# Minibinder variants against an excinuclease ATPase subunit

The target is an excinuclease ATPase subunit from Campylobacterales, possibly a single domain of it.

Target sequence: MKKLVLAIFIAFGFTNLSAKDKILYLPISDVLNSKEAKEALDPNIKLSFGSGTKANIIAKNLQANKKTNSVNKSDEEACKWVLLSALKTFQDRAVKEGGTKVVNLTGYFKKQPYDSKDKFQCAVGSIMAGVTLRGDIAK

Starting binder sequence: SDENEPYFVLLISRDGEEARPIPLENVSLDAVRDMIIKAAREFKEILEIPGLSIKQKERLLKQKLDKKFPGRVKEVKVQYDDEDEVYYVLIVLN

Structure prediction before any mutation:
């Protein structure tokens, strides 16, 4: 019986596209009304999601791209914390710029706008969850 | 996990040339410093092998870490973030 000579397997440059993050669309109000938000966020800096807010804009097109550990957390819990992290980043910037509001908060995952007043995008992988937001600082 | 299962995560550039631990509250980075360094070096070598799947990268890294740190590594997970072009590498400890 002749055995086939095993061909040397040459690993080709396959992309790592086989592992896809799941994109969740979660209620903003569930995060903003949470106990964690009360503790983490600055109550003196108002947050407004969705485009079209009329305000005295003092800094435009700011971006926060935040990740948090999703290991041993539900997707929703990880997404809550990463949204809070992104929002706190905007609030800290508002204080630095002398603003009182963050407005026109929109999703910006993979440079694609997500304009919603009631939902946010959260990309959930096996290790990290992420939120990407754009927004403006206003007075 | 929470504080019941010790772990750390490495943030590694797409080419493996830069690696750093993500700040974690559950483990002392000094306690795992040598493992962090070895994991980063081993993962860079794994990235030089074209065409490996995420699962193959996990399996190879775990094999290399088990050789250097017998009994220390429970699990290896790998996630690629194509937006930021980085790998996250989770190492769960026994």

All structures and changes in binding described here are computed rather than measured.

## The amino terminus and central strands

Round 1 puts leucine in place of the binder's Asp2, a loop residue that grazes target Asn72. Relative to the reference (the best design so far, here the starting one), predicted binding persists about unchanged, so the mutation is not kept. The pose shifts and Leu2 rests against target Val71, a hydrophobic contact that seems to add little.

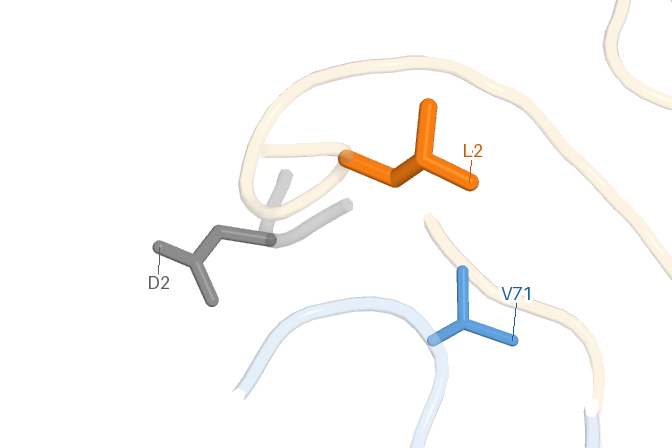
Leucine in place of Asp2 near target Val71, with the old side chain gray, the new one orange and target residues blue. In every panel, a dashed line is a polar contact in that particular model; the discussion ignores those that don't recur across predictions.

Round 2 tests tyrosine in place of Gln79, which extends from strand 3 to touch target Gly125 and Ile127 and hydrogen-bond to the backbone of Ser126, Ile127 and Met128. The variant's computed affinity is lower than the reference's. No reliable pose emerges; an aromatic ring probably cannot reproduce the amide's fit against this target loop.

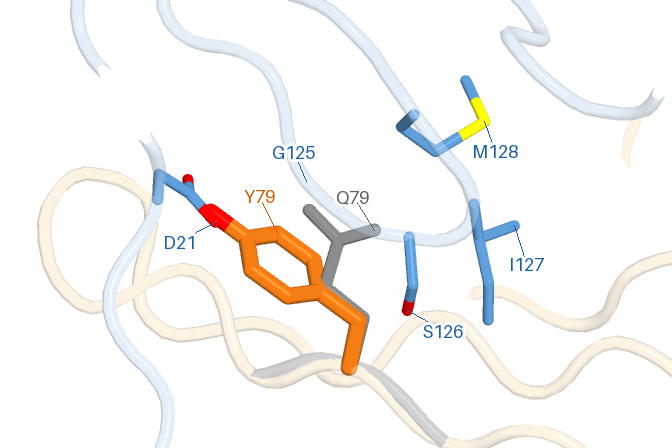
Tyrosine in place of Gln79, overlaid on the reference pose near target Gly125 to Met128.

Round 3 has glutamine in place of Tyr7, a strand 1 residue that lies against target Asn69 and hydrogen-bonds to it. The mutation leaves predicted binding about where it was. The binder sits differently and Gln7 makes no lasting contact, suggesting that another arrangement compensates.

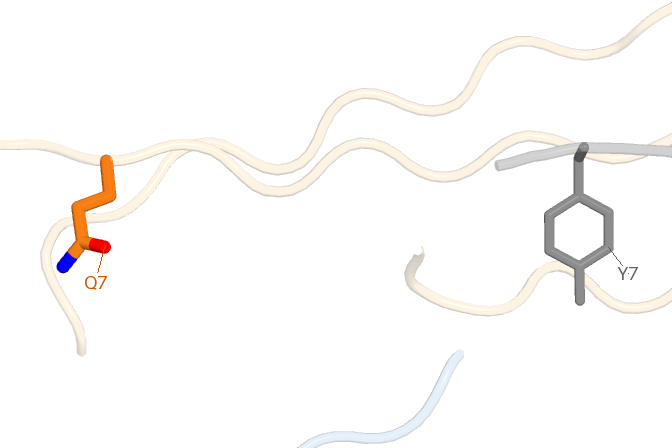
Glutamine in place of Tyr7.

Round 4 places isoleucine at Gln79, the partner of the target backbone from Ser126 to Met128. Modelled affinity moves downward. The pose is uncertain, but isoleucine's side chain cannot form hydrogen bonds, a likely cause.

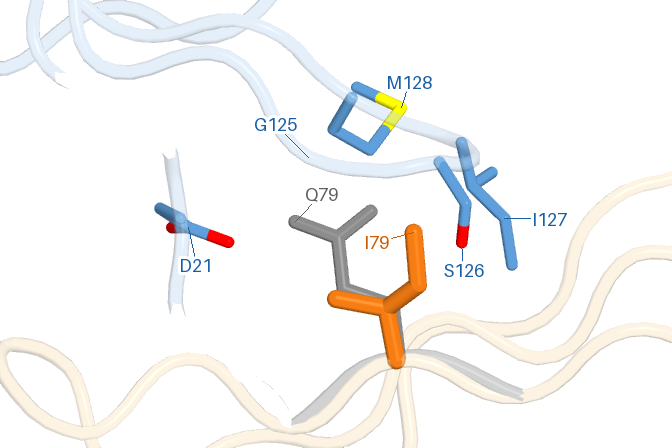
Isoleucine in place of Gln79, overlaid on the reference pose beside target Gly125 to Met128.

Round 5 combines phenylalanine in place of that same Gln79 with valine in place of Leu90, which contacts target Val71 and Ile127 from strand 4. The pair is predicted to bind more loosely than the reference and has no dependable pose. Lost hydrogen bonds, reduced hydrophobic packing or both may be responsible.

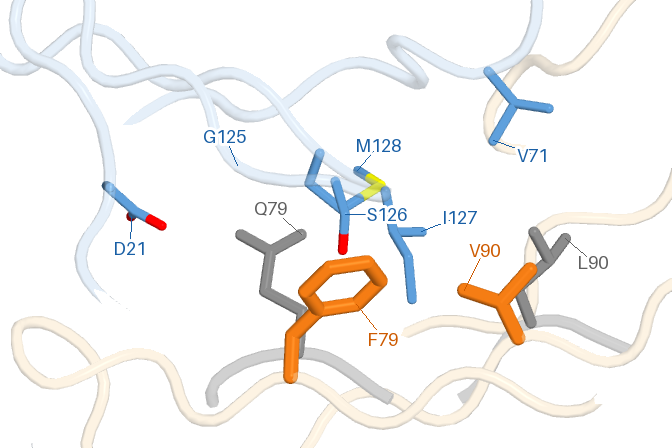
Phenylalanine in place of Gln79 and valine in place of Leu90, on the reference pose near target Val71 and Gly125 to Met128.

## Outside the contact surface

Round 6 introduces glycine in place of Pro50, a loop residue without a stable target contact. Predicted binding stays much the same. Gly50 forms none either, so any added flexibility appears unimportant to the interface.

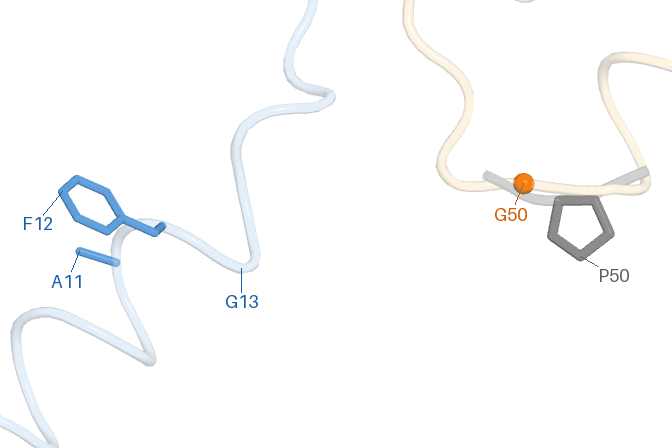
Glycine in place of Pro50, with target Ala11, Phe12 and Gly13.

Round 7 tests histidine in place of Lys57 in helix 2, also without a persistent target partner. Computed affinity is similar to the reference's. The pose shifts, but His57 remains unengaged, which probably explains the tolerance.

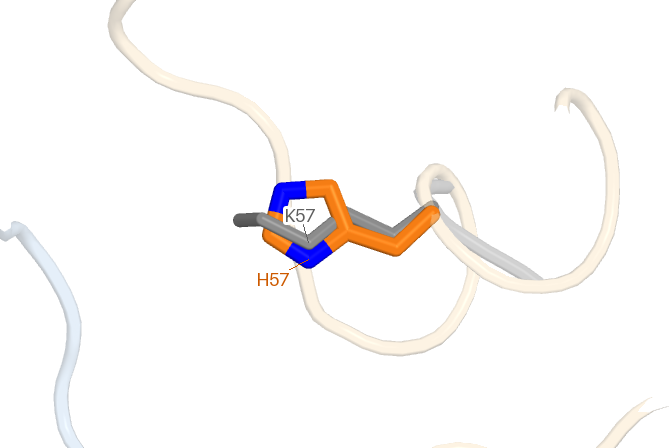
Histidine in place of Lys57.

## Around target Ile127 and Lys67

Round 8 pairs lysine in place of Ser1 with aspartate in place of Lys77. The terminal serine touches and hydrogen-bonds to target Asn72, while the strand 3 lysine leans on target Ile127. Together the mutations shift predicted binding unfavorably, leaving no trustworthy pose. Either the serine's bond or the lysine's long aliphatic stem could be missed.

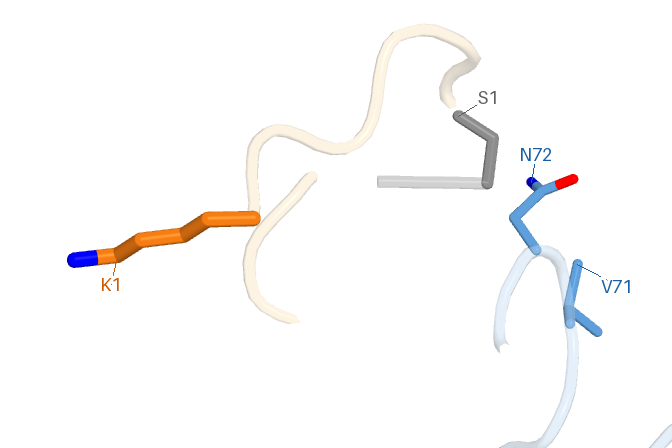
Lysine in place of Ser1, on the reference pose near target Val71 and Asn72.

Round 9 alters strand 4, with histidine in place of Tyr87, which has no consistent target contact, and glutamine in place of Tyr88, which covers target Ile127 and Met128. Expected affinity falls, and the binder cannot be placed with confidence. Loss of aromatic packing at position 88 is plausible, although neither mutation is tested alone.

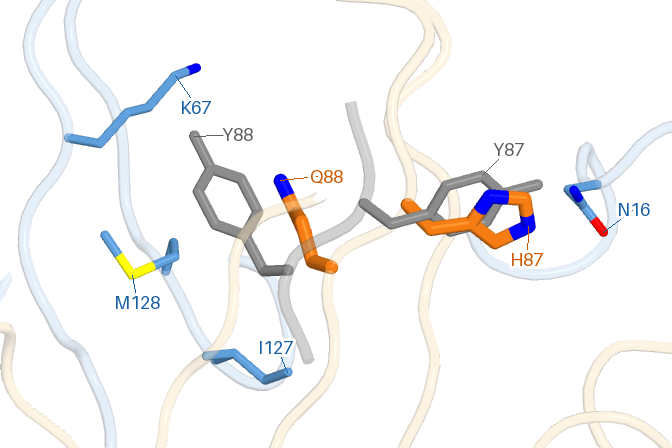
Histidine in place of Tyr87 and glutamine in place of Tyr88, on the reference pose near target Ile127 and Met128.

Round 10 puts lysine in place of Asp81, a strand 3 residue salt-bridged to target Lys67. The prediction is for looser binding than the reference. No clear pose results, but repulsion between the two lysines is a reasonable inference.

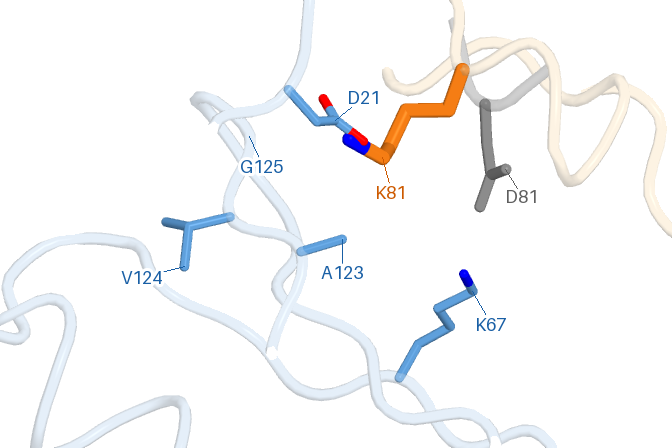
Lysine in place of Asp81, on the reference pose near target Asp21 and Lys67.

Round 11 changes the same salt bridge, with glutamine in place of Asp81. Modelled binding is essentially unchanged. In a different pose, Gln81 touches target Lys67 and hydrogen-bonds to it, so a neutral acceptor can apparently stand in for the acid.

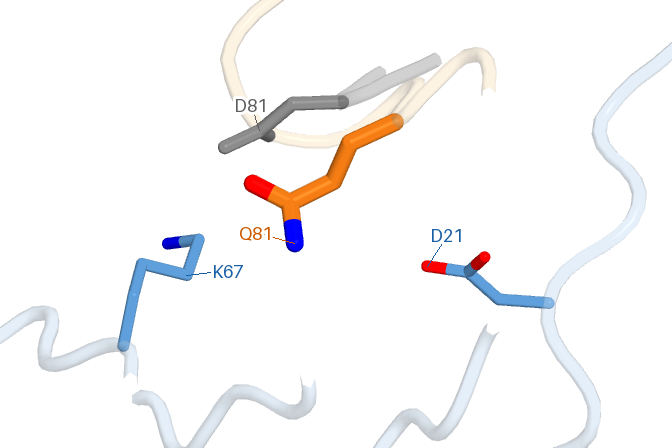
Glutamine in place of Asp81, with target Asp21 and Lys67.

Round 12 combines glycine in place of Asp81 with arginine in place of Tyr88, changing the partners of target Lys67 and of target Ile127 and Met128. Predicted affinity is lower, with no well-defined pose. Glycine offers the lysine no side chain and arginine brings charge to a nonpolar patch; either may contribute.

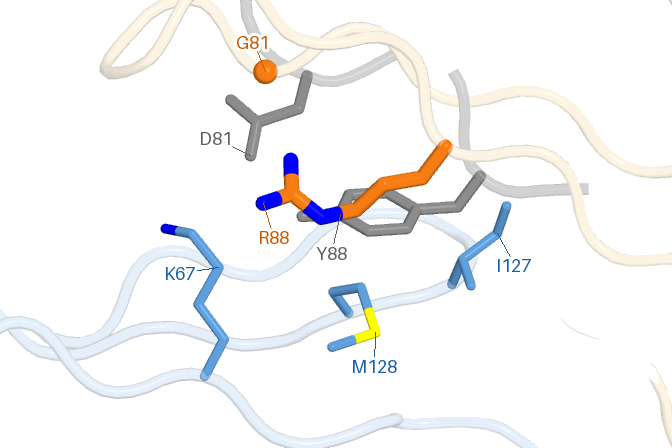
Glycine in place of Asp81 and arginine in place of Tyr88, with target Lys67, Ile127 and Met128.

## The sheet face and the acidic loop

Round 13 introduces tyrosine in place of Pro23 in strand 2 and glutamine in place of Lys57 in helix 2. Neither original residue holds a steady contact with the target. The pair shifts predicted binding very favorably and becomes the reference. In a shifted pose, Tyr23 hydrogen-bonds to the backbone of target Asn69 and lies against Asn69 and Met128, while Gln57 stays unengaged. These contacts suggest a role for tyrosine's ring and hydroxyl, but no variant separates the two mutations.

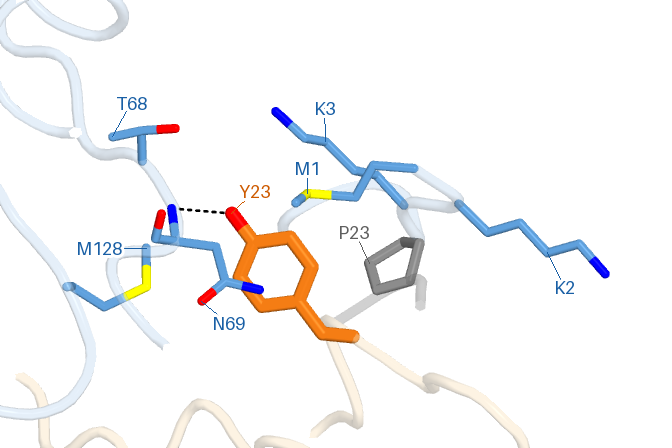
Tyrosine in place of Pro23, with target Thr68, Asn69 and Met128.

Round 14 tests glutamate in place of Asp82, a loop residue that touches target Lys110 and forms a salt bridge with it. Computed affinity hardly moves, and aspartate stays. Glu82 keeps the bridge but not the packing as the pose shifts, suggesting that charge matters more than length.

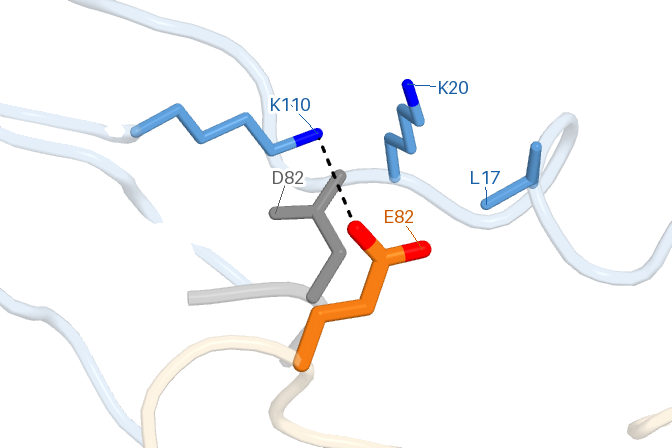
Glutamate in place of Asp82, with target Leu17, Lys20 and Lys110.

Round 15 puts isoleucine in place of Val9, which meets target Ile127 from strand 1. The variant is predicted to bind more tightly and becomes the reference. Ile9 still meets Ile127, while the pose shifts and binder Gln79 loses a packing contact that it had with target Met128 in the previous reference. The extra carbon may fill space better, though the contacts alone do not explain the gain.

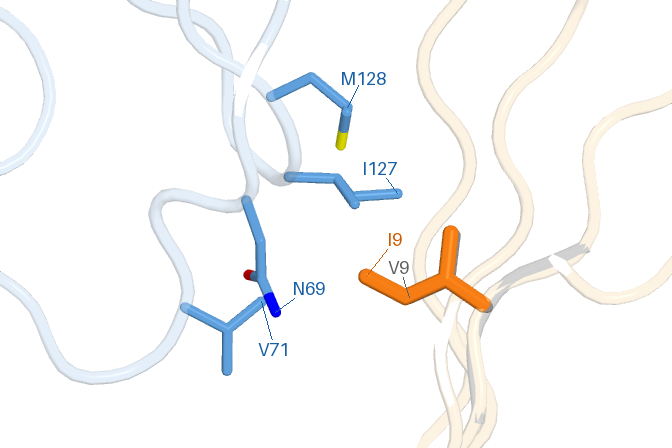
Isoleucine in place of Val9, with target Asn69, Val71, Ile127 and Met128.

Round 16 combines proline in place of Asp84, a loop residue hydrogen-bonded to target Asn65, with isoleucine in place of Leu90, the neighbor of target Val71 and Ile127. Predicted binding deteriorates sharply, and no convincing pose remains. Proline may distort the loop as well as remove the bond, and a β-branched residue may fit poorly at position 90; their shares are unresolved.

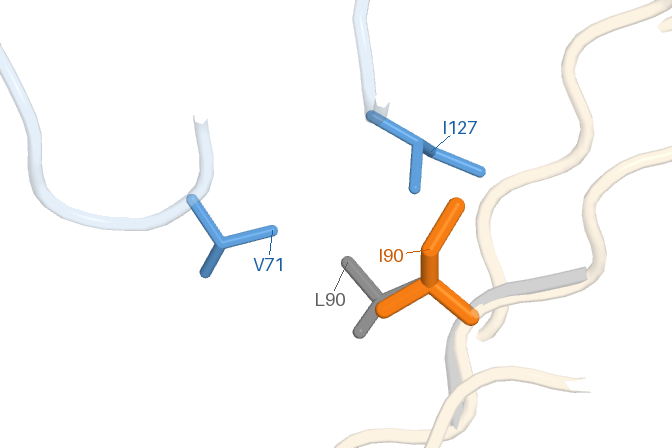
Isoleucine in place of Leu90, on the reference pose near target Val71 and Ile127.

Round 17 has glutamate in place of Gln79, still touching target Gly125 and Ile127 and bonded to the backbone of Ser126 to Met128. Modelled affinity is similar, so glutamine is retained. Glu79 preserves these contacts, probably because it has the same reach and can also accept hydrogen bonds.

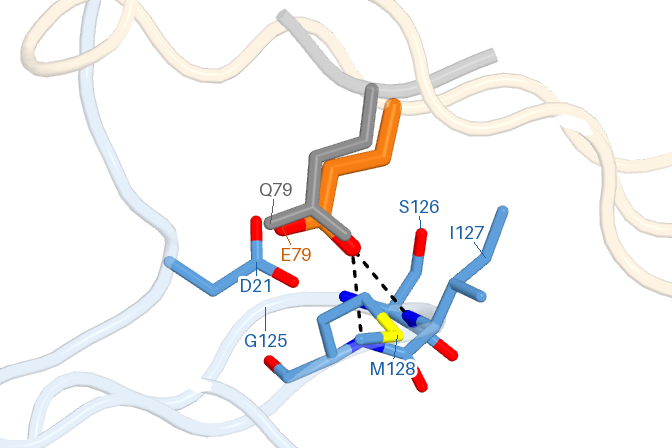
Glutamate in place of Gln79, with target Asp21 and Gly125 to Met128.

Round 18 tests threonine in place of Tyr7, which now hydrogen-bonds to target Asn69 and rests on target Val71. The mutation shifts computed binding very unfavorably. The pose changes, and Thr7 keeps no stable contact, perhaps for lack of reach. Glutamine also loses contact here yet is tolerated in the starting design, so the cost may depend on the replacement or on the mutations adopted since.

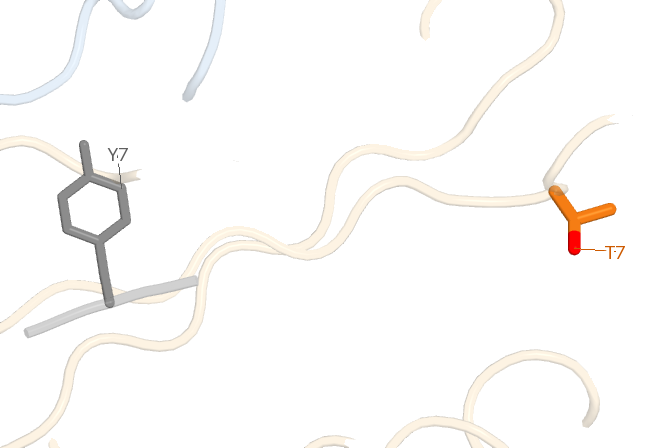
Threonine in place of Tyr7.

Round 19 puts glutamine in place of Glu83, a loop residue that lies against target Phe109 and hydrogen-bonds to target Thr132. Predicted affinity moves upward, and the mutation is kept. Gln83 retains both contacts, touches target Lys110, and adds hydrogen bonds to target Asn65 and the Lys110 backbone. An amide both donates and accepts hydrogen bonds, which probably suits this site better than a carboxylate.

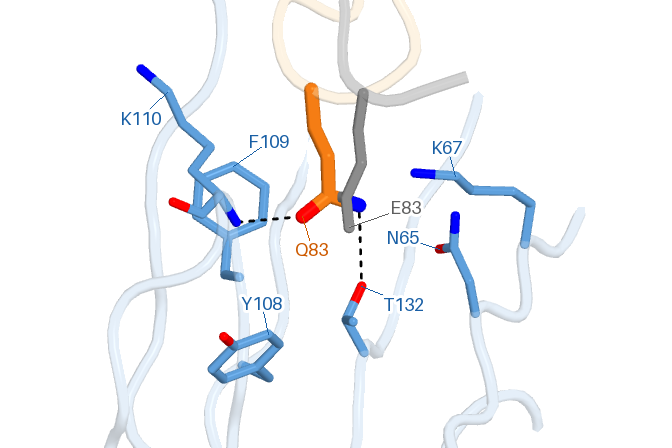
Glutamine in place of Glu83, with target Asn65, Phe109, Lys110 and Thr132.

## The whole interface

The top-ranked design carries isoleucine in place of Val9, tyrosine in place of Pro23, glutamine in place of Lys57 and glutamine in place of Glu83. It is predicted to bind far better than the starting design, and its interface is modelled with confidence.

Final binder sequence: SDENEPYFILLISRDGEEARPIYLENVSLDAVRDMIIKAAREFKEILEIPGLSIKQQERLLKQKLDKKFPGRVKEVKVQYDDQDEVYYVLIVLN

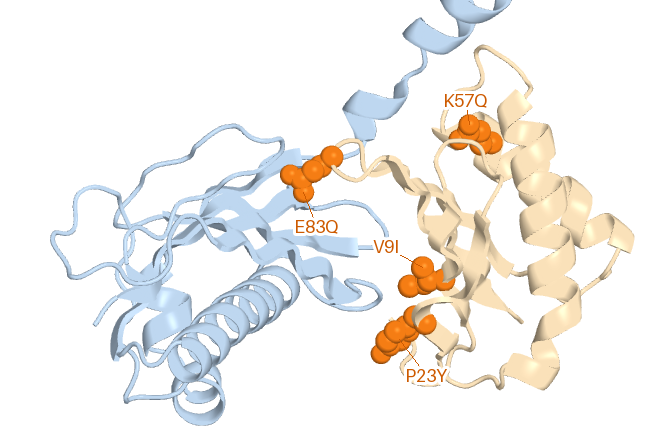
The final complex, with the target pale blue, the binder pale orange and side chains that differ from the start as orange spheres.

The predictions favor a sheet that covers target Val71, Ile127 and Met128 with nonpolar surface, supplied by binder Ile9, Tyr88, Leu90 and the stem of Lys77. Beside this patch, they favor binder tyrosines at positions 7 and 23 against target Asn69, although Tyr23 is assessed only together with Gln57.

Among the polar contacts, they favor glutamine or glutamate at binder position 79 for the backbone of target Ser126 to Met128, and aspartate or glutamine at 81 for target Lys67. In the binder's loop, either acid at 82 pairs with target Lys110, glutamine at 83 links target Asn65, Lys110 and Thr132, and Asp84 engages target Asn65 and Lys67.

The predictions disfavor aromatic or aliphatic side chains at binder position 79, lysine at 81 and threonine at 7. Paired mutations involving Ser1, Lys77, Asp84, Tyr88 or Leu90 also fare worse, which argues for caution at those positions without establishing the cost of any single change.